Researcher: We start from an antibody Fv set against a DUF6566 domain-containing protein from bacteria. Residues are numbered sequentially along each chain.

Target sequence: MQYFKGRSHAMNGIPYKGYEIRPTPMQLADTGEWNMELYISKDSGNEITERKFSAGNTFTTKEEAIQHCINFGKQIIDGKSENCTVADL

Starting design, heavy chain then light chain: VH: QVQLQQSGPEDVKPGASVKISCKASGYSISSSSGRWNWVKQSPGKGLEWLAHIFSNGYAYYNPSLKSRATLTVDKSSSTVYLELRSLTSEDSSVYYCARDEREDRSYNMDYWGQGTTVTVSS VL: DIVMTQTPSSLPVSLGDQASISCRSSQSLLTDSGINSLEWYLQKPGQSPKLLIYKASTLHSGVPDRFSGSGSGTDFTLKISRVEAEDLGIYYCFQRNYPTYTFGAGTKLELK

Predicted starting complex, target first:
Amino acid sequence: MQYFKGRSHAMNGIPYKGYEIRPTPMQLADTGEWNMELYISKDSGNEITERKFSAGNTFTTKEEAIQHCINFGKQIIDGKSENCTVADL
Amino acid sequence: QVQLQQSGPEDVKPGASVKISCKASGYSISSSSGRWNWVKQSPGKGLEWLAHIFSNGYAYYNPSLKSRATLTVDKSSSTVYLELRSLTSEDSSVYYCARDEREDRSYNMDYWGQGTTVTVSS
Amino acid sequence: DIVMTQTPSSLPVSLGDQASISCRSSQSLLTDSGINSLEWYLQKPGQSPKLLIYKASTLHSGVPDRFSGSGSGTDFTLKISRVEAEDLGIYYCFQRNYPTYTFGAGTKLELK
């Protein structure tokens, strides 16, 4: 039984200040670039809530986009994003 | 024709802050998805990438800045700013801004400011 | 961080020589579209860096055709077919596949 460690399979999220940041960039058909799209989740003990965030920034590799998603997610959690928040989770 | 004009040299004491400007002419920041980079060059040393900011205000910072830097964009004046706080002698360097332009499915820094010398002395 | 290793650190030449500068990255710079995201910059004494080459082998507008770039993945080379006095200075390679973005340490092209 591998699940007793909770995250032995398929977990790609990055923990940050009680949240989890999960980059989910998508490749755009017209340019081949990757968008800045992610989920931020919070485990409140009784449930896990999450919210999707995106910005219009794009990047030439998936790996580059993932790193920027992580950075953007941290900015949102830190309250440093004008239009994006997780304060109500 | 794009030109980047940076603010003049700064002589400051340890612990102070500086705010360096980079004004773009021949290019409207609000009309492009481009991004601006800041690059540091210490005396007798090579180039270090510090940070970039996009027109929408999204920025990424080199961890070497230890959260002491803030980039901002003023679209109305076509100016990008780098603020450095809590300065030490290790911050004495020339700071360049560079316009990151998307060209042929890639990016490159095709225009650079003239550089701003910051000297931190006790 | 991706480490960019340039060799040599100093390259003494005579005018008219061929010059060759190596840049190696610790990880592949090949993008998902098959483009090598590697740039070369020249910084002449007292000047800002200037773009020479992007995508490993594409010359920036106005760069003389005596410059050429080659390589793929992790190994890249800049060549100058006949060095001119205006080519002297420090050459830097730069990667943008993975933040934090990094320059090589530089190669100083100088007269013997």

How does the starting design sit?

Modeller: In the predicted pose, both chains share a surface made of target helix residues, such as Glu64, His68 and Asn71, and loop residues, such as Glu33, Asn57 and Thr61. Heavy-chain Tyr58 is the busiest contact, packing on Met36, Asn57, His68 and Phe72 and hydrogen-bonding to His68 and Asn71. Heavy-chain Arg35 and Arg102 form salt bridges with Glu64 and Glu33. Light-chain CDR-L3 covers Thr61, Glu63, Glu64, Gln67 and His68.

Researcher: How are the variants judged?

Modeller: By computation alone: a structure prediction model scores each interface, and nothing here has been measured in a laboratory.

Researcher: The first variant pairs heavy-chain Y58D in CDR-H2 with light-chain Y98F in CDR-L3. How does it fare?

Modeller: It is a far poorer predicted binder, so the starting design stands. Tyr58 had both packing and hydrogen bonds, and Tyr98 packed on target Glu63; the variant has no reliable pose in which to compare them. Asp58 probably hurts, being small and charged where a polar aromatic ring sat, but the pair doesn't separate the two effects.

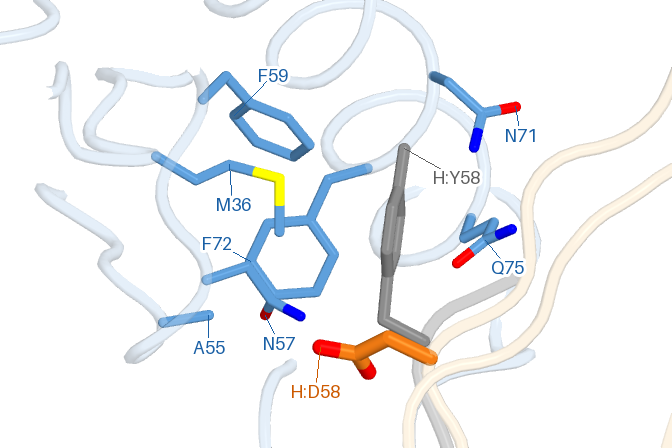
Heavy-chain Y58D laid onto the earlier design's pose, with the old side chain gray, the new one orange and target residues Met36, Ala55, Asn57, Phe59, Asn71, Phe72 and Gln75 blue. These views use one predicted model apiece and draw its polar contacts as dashes; some don't hold up in repeat predictions, and the text doesn't count them.

Researcher: Next come heavy-chain A59P in CDR-H2 and light-chain N97Y in CDR-L3, made together.

Modeller: This variant is a far better predicted binder and becomes the best design so far, carrying both substitutions. Pro59 keeps the backbone hydrogen bonds to target Asn71 and Gln75. Tyr97 keeps its backbone bond to Thr61 and packing there, and adds packing on Glu63. The larger aromatic side chain may help through that extra contact, though the pair shares the credit.

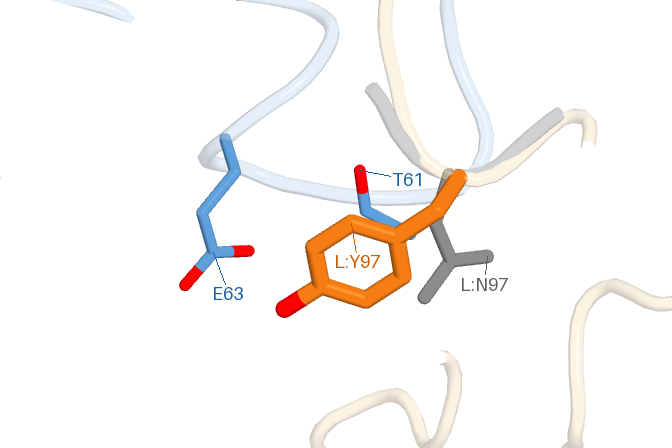
Light-chain N97Y beside target residues Thr61 and Glu63.

Researcher: What about heavy-chain F54H in CDR-H2 with heavy-chain Y107N in CDR-H3?

Modeller: No real change in predicted binding, so neither substitution is carried forward. His54 still packs on target Asn57 and Phe59, as Phe54 did, and gains a hydrogen bond to Asn57. Residue 107 has only slight contact before and after. Light-chain Pro99 loses its packing on Glu64, which may offset the gain.

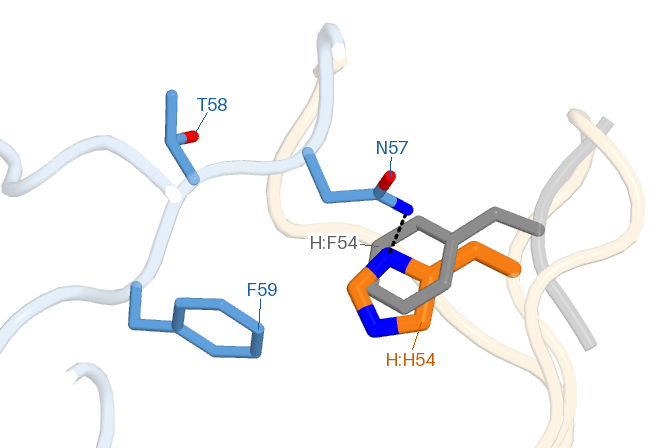
Heavy-chain F54H beside target residues Asn57, Thr58 and Phe59.

Researcher: Now a single substitution, light-chain S37L in CDR-L1.

Modeller: A better predicted binder, and the new best design so far; Leu37 is kept. Ser37 had no steady contact with the target, whereas Leu37 packs on Thr60. The likely reason is that a larger, nonpolar side chain makes use of a spot that serine leaves empty. With nothing else altered, the gain belongs to this substitution.

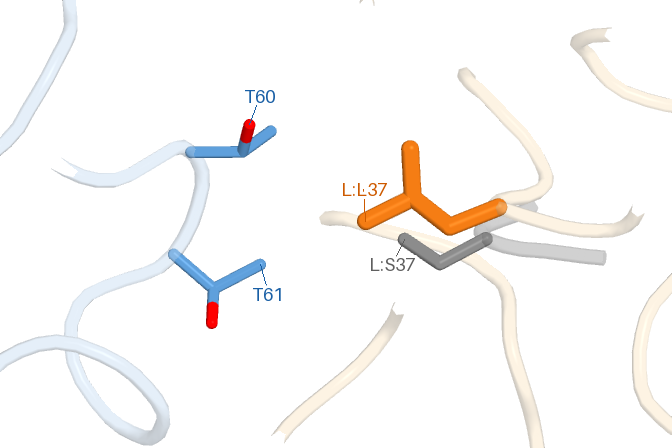
Light-chain S37L beside target residues Thr60 and Thr61.

Researcher: Does the design tolerate heavy-chain F54L together with light-chain Y97V?

Modeller: Predicted binding is far poorer, and the best design so far is unchanged. Phe54 had packed on target Asn57 and Phe59, and Tyr97 on Thr61 and Glu63, but the variant's own pose is too uncertain to read. Both substitutions replace an aromatic ring with a smaller aliphatic side chain, a plausible cause, but which one matters more is unknown.

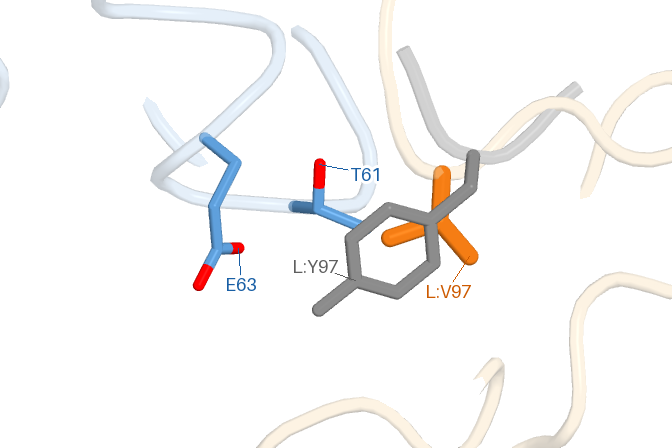
Light-chain Y97V beside target residues Thr61 and Glu63.

Researcher: Heavy-chain Y107N returns, this time with light-chain Y98V in CDR-L3.

Modeller: The pair is a better predicted binder, and both substitutions join the best design so far. The direct contacts don't explain it: Asn107 gives up Tyr107's hydrogen bond and packing with target Glu33, and Val98 keeps Glu63 and Gln67 but loses Glu64. Elsewhere, heavy-chain Ser32 gains a backbone-to-backbone hydrogen bond with Thr58, which may contribute.

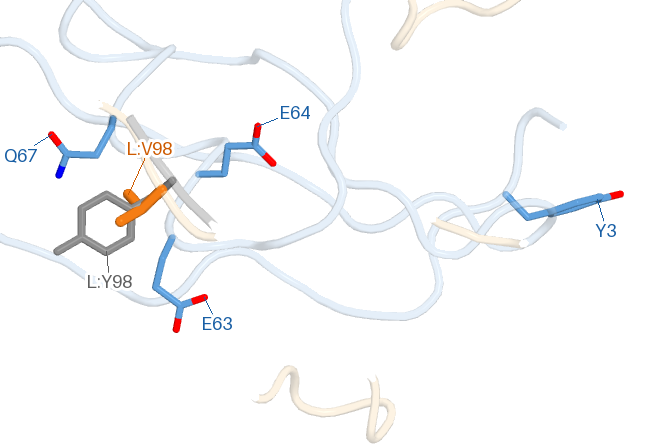
Light-chain Y98V beside target residues Tyr3, Glu63, Glu64 and Gln67.

Researcher: Heavy-chain N56S and Y58W, both in CDR-H2, are next.

Modeller: This is a poorer predicted binder, and it is set aside. Ser56 loses the hydrogen bond Asn56 made to target Asn57. Trp58 packs on Phe72 and Gln75 but gives up Met36, Asn57 and His68, along with Tyr58's hydrogen bonds. New contacts from heavy-chain Ser32 and His52 don't make up for this. Tryptophan keeps an aromatic ring but lacks tyrosine's hydroxyl, which probably matters here.

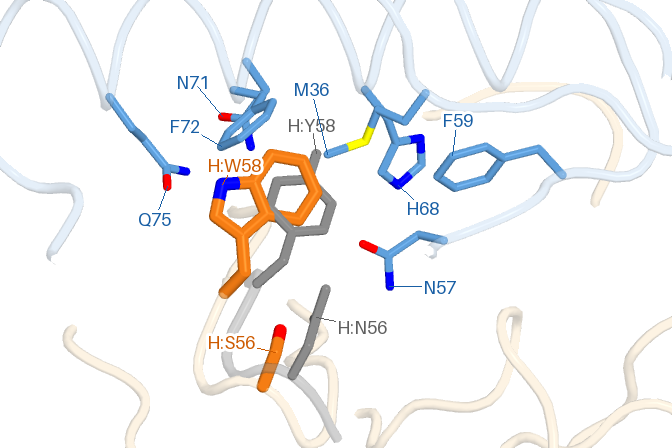
Heavy-chain Y58W and N56S beside target residues Met36, Asn57, Phe59, His68, Asn71, Phe72 and Gln75.

Researcher: And light-chain P99Y in CDR-L3, on its own?

Modeller: Far poorer as a predicted binder, so Pro99 stays. It packs on target Glu64, Gln67 and His68, and with tyrosine there the model no longer settles on a dependable pose. Tyrosine is much bulkier than proline, and probably doesn't fit in the same space.

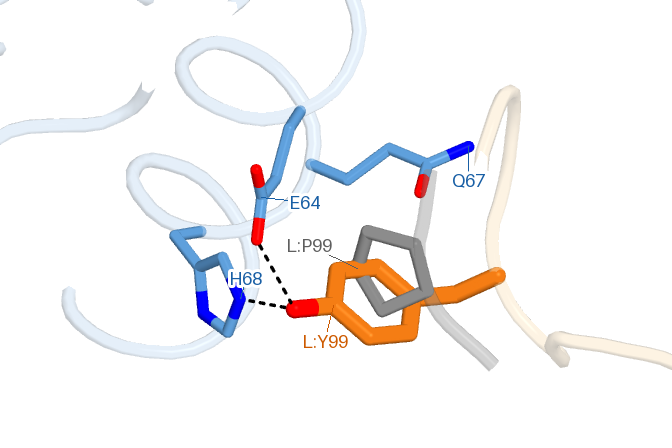
Light-chain P99Y beside target residues Glu64, Gln67 and His68.

Researcher: Heavy-chain Y58W appears again, now with heavy-chain Y60D, also in CDR-H2.

Modeller: The result is a far poorer predicted binder, and neither change is retained. Tyr58 and Tyr60 both pack on target His68, and Tyr60 also on Asn71; the variant yields no trustworthy pose. Asp60 removes a second aromatic ring and adds a negative charge, a likely burden on top of Trp58, though their shares can't be divided.

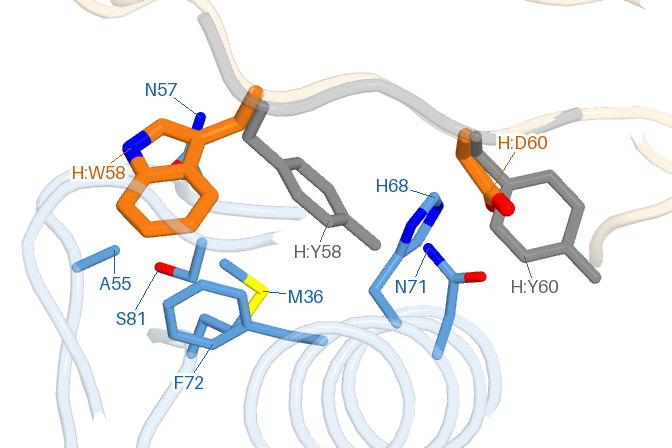
Heavy-chain Y58W and Y60D laid onto the earlier design's pose, with target residues Met36, Ala55, Asn57, His68, Asn71, Phe72 and Ser81.

Researcher: What if heavy-chain Y60R is made alone?

Modeller: Predicted binding again becomes far poorer, and the best design so far keeps Tyr60. The packing of Tyr60 on target His68 and Asn71 can't be traced in the variant, whose pose is unreliable. Arginine is long enough to reach, but it is charged and has no aromatic ring, so the ring itself seems to be what counts.

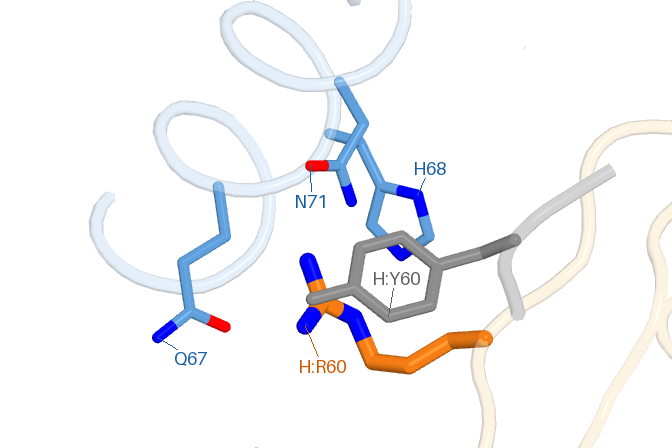
Heavy-chain Y60R beside target residues Gln67, His68 and Asn71.

Researcher: Heavy-chain N107L in CDR-H3 and light-chain Y101K in CDR-L3 come together.

Modeller: They make a far poorer predicted binder and are dropped. Leu107 only grazes target Thr60, as Asn107 did. Lys101 forms a salt bridge with Glu64, but Tyr101's packing there and its hydrogen bonds to Glu64 and His68 are gone. Light-chain Tyr97 also loses Thr61. One new salt bridge probably can't replace an aromatic side chain that both packs and hydrogen-bonds.

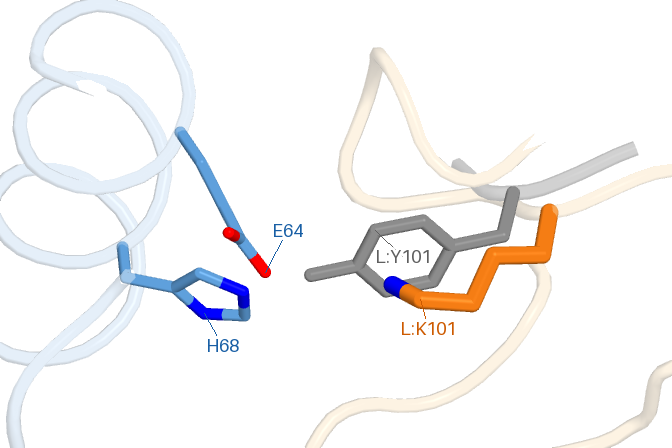
Light-chain Y101K beside target residues Glu64 and His68.

Researcher: How about light-chain L37S, which restores the original serine, with light-chain P99G?

Modeller: A poorer predicted binder, so Leu37 and Pro99 remain. Ser37 loses the packing on target Thr60. Gly99 makes a backbone hydrogen bond to Gln67 but no longer packs on Glu64, Gln67 or His68. Both new residues offer less surface for packing, which probably explains at least part of the drop.

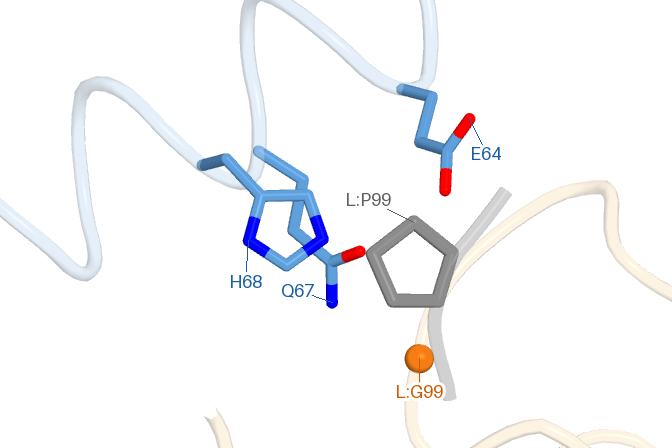
Light-chain P99G beside target residues Glu64, Gln67 and His68.

Researcher: Heavy-chain R102Y and R105Q, both in CDR-H3, remove two positive charges.

Modeller: The variant is a poorer predicted binder, and both arginines stay. Tyr102 still packs on target Glu33 but loses Arg102's salt bridge to it and the hydrogen bond to Thr60. Residue 105 touches Thr60 only lightly either way. The lost charge pairing with Glu33 is the likeliest cause.

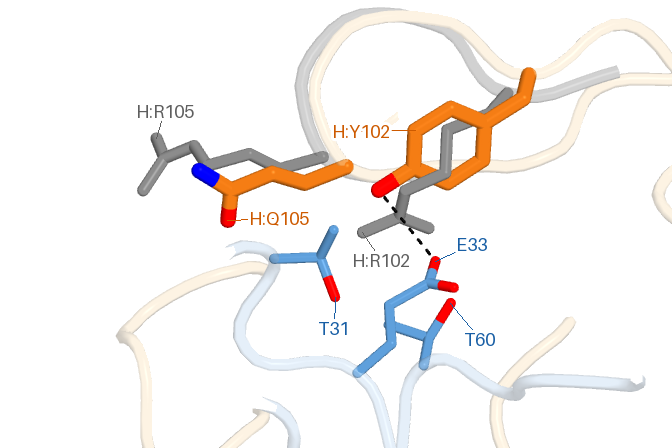
Heavy-chain R102Y and R105Q beside target residues Thr31, Glu33 and Thr60.

Researcher: Next, heavy-chain Y60G in CDR-H2 with light-chain R96G in CDR-L3.

Modeller: Predicted binding is poorer, and the best design so far holds. Gly60 just brushes target Asn71, where Tyr60 packed on both His68 and Asn71. Residue 96 has a marginal contact with Glu64 before and after. Losing the ring at 60 is the probable reason, although the variant also loses the heavy-chain Ser32 bond to Thr58.

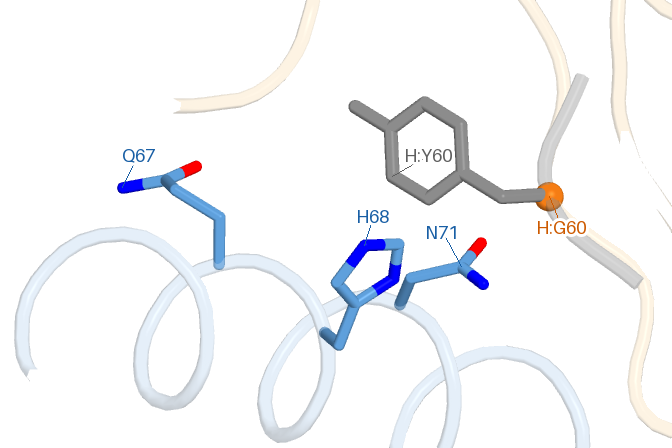
Heavy-chain Y60G beside target residues Gln67, His68 and Asn71.

Researcher: Then heavy-chain Y58R with light-chain P99D?

Modeller: This one is a far poorer predicted binder and goes no further. Tyr58's contacts and Pro99's packing on target Glu64, Gln67 and His68 have no dependable counterpart in the variant. Asp99 would put a negative charge near Glu64, and Arg58 lacks an aromatic ring; either could be to blame.

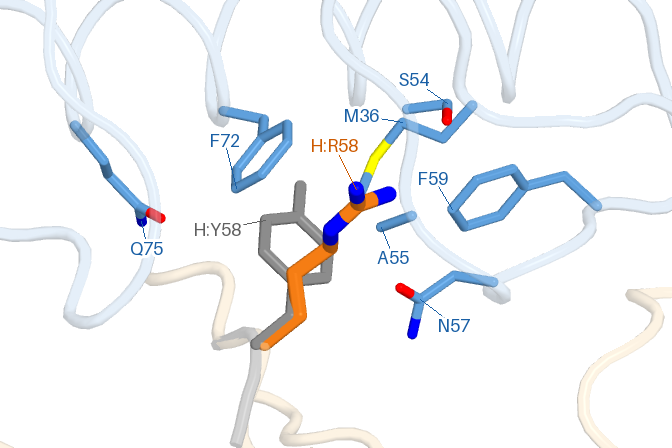
Heavy-chain Y58R laid onto the earlier design's pose, with target residues Met36, Ser54, Ala55, Asn57, Phe59, Phe72 and Gln75.

Researcher: And light-chain R96L with P99L, side by side in CDR-L3?

Modeller: The pair is a far poorer predicted binder and isn't kept. The contacts at these positions don't explain why: Leu99 still packs on target Glu64, Gln67 and His68 and adds a backbone hydrogen bond to Gln67, while residue 96 barely meets Glu64 either way. Light-chain Tyr101 does lose its hydrogen bond to His68, but that may be only part of the story.

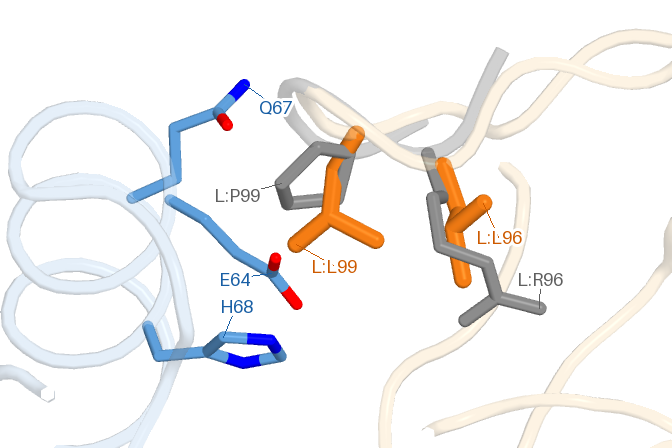
Light-chain P99L and R96L beside target residues Glu64, Gln67 and His68.

Researcher: Which design is best overall?

Modeller: The one carrying heavy-chain A59P and Y107N with light-chain S37L, N97Y and Y98V. It is a far better predicted binder than the starting design, with a confident predicted interface.

Final design, heavy chain then light chain: VH: QVQLQQSGPEDVKPGASVKISCKASGYSISSSSGRWNWVKQSPGKGLEWLAHIFSNGYPYYNPSLKSRATLTVDKSSSTVYLELRSLTSEDSSVYYCARDEREDRSNNMDYWGQGTTVTVSS VL: DIVMTQTPSSLPVSLGDQASISCRSSQSLLTDSGINLLEWYLQKPGQSPKLLIYKASTLHSGVPDRFSGSGSGTDFTLKISRVEAEDLGIYYCFQRYVPTYTFGAGTKLELK

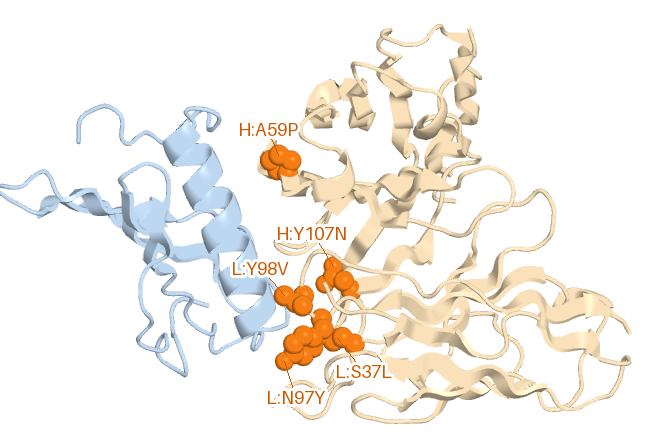
The whole final complex, with the target pale blue, the binder pale orange and the side chains that differ from the start shown as orange spheres.

Researcher: What does this target want from a binder?

Modeller: The predictions favor tyrosine at heavy-chain 58 and 60, against target His68, Asn71 and their neighbors. Every replacement tried at either position is poorer, though only Y60R was tested alone. At heavy-chain 54, an aromatic side chain looks safer than leucine, but those tests were paired.

On the light chain, they favor proline at 99: tyrosine alone is far poorer, and glycine, aspartate and leucine all fail in pairs. Leucine at 37 is the clearest gain, giving Thr60 a nonpolar partner. Tyrosine suits 97, next to Thr61 and Glu63, and 101, next to Glu64 and His68, with less certainty because partners changed too. Val98 and heavy-chain Asn107 helped together, so their separate worth is unknown.

Positive charge belongs opposite the target's glutamates: Arg102 faces Glu33, and Arg35, never varied, faces Glu64. What to avoid is trading the central aromatic rings for charged or small side chains, putting bulk at light-chain 99, or adding negative charge near Glu63 and Glu64.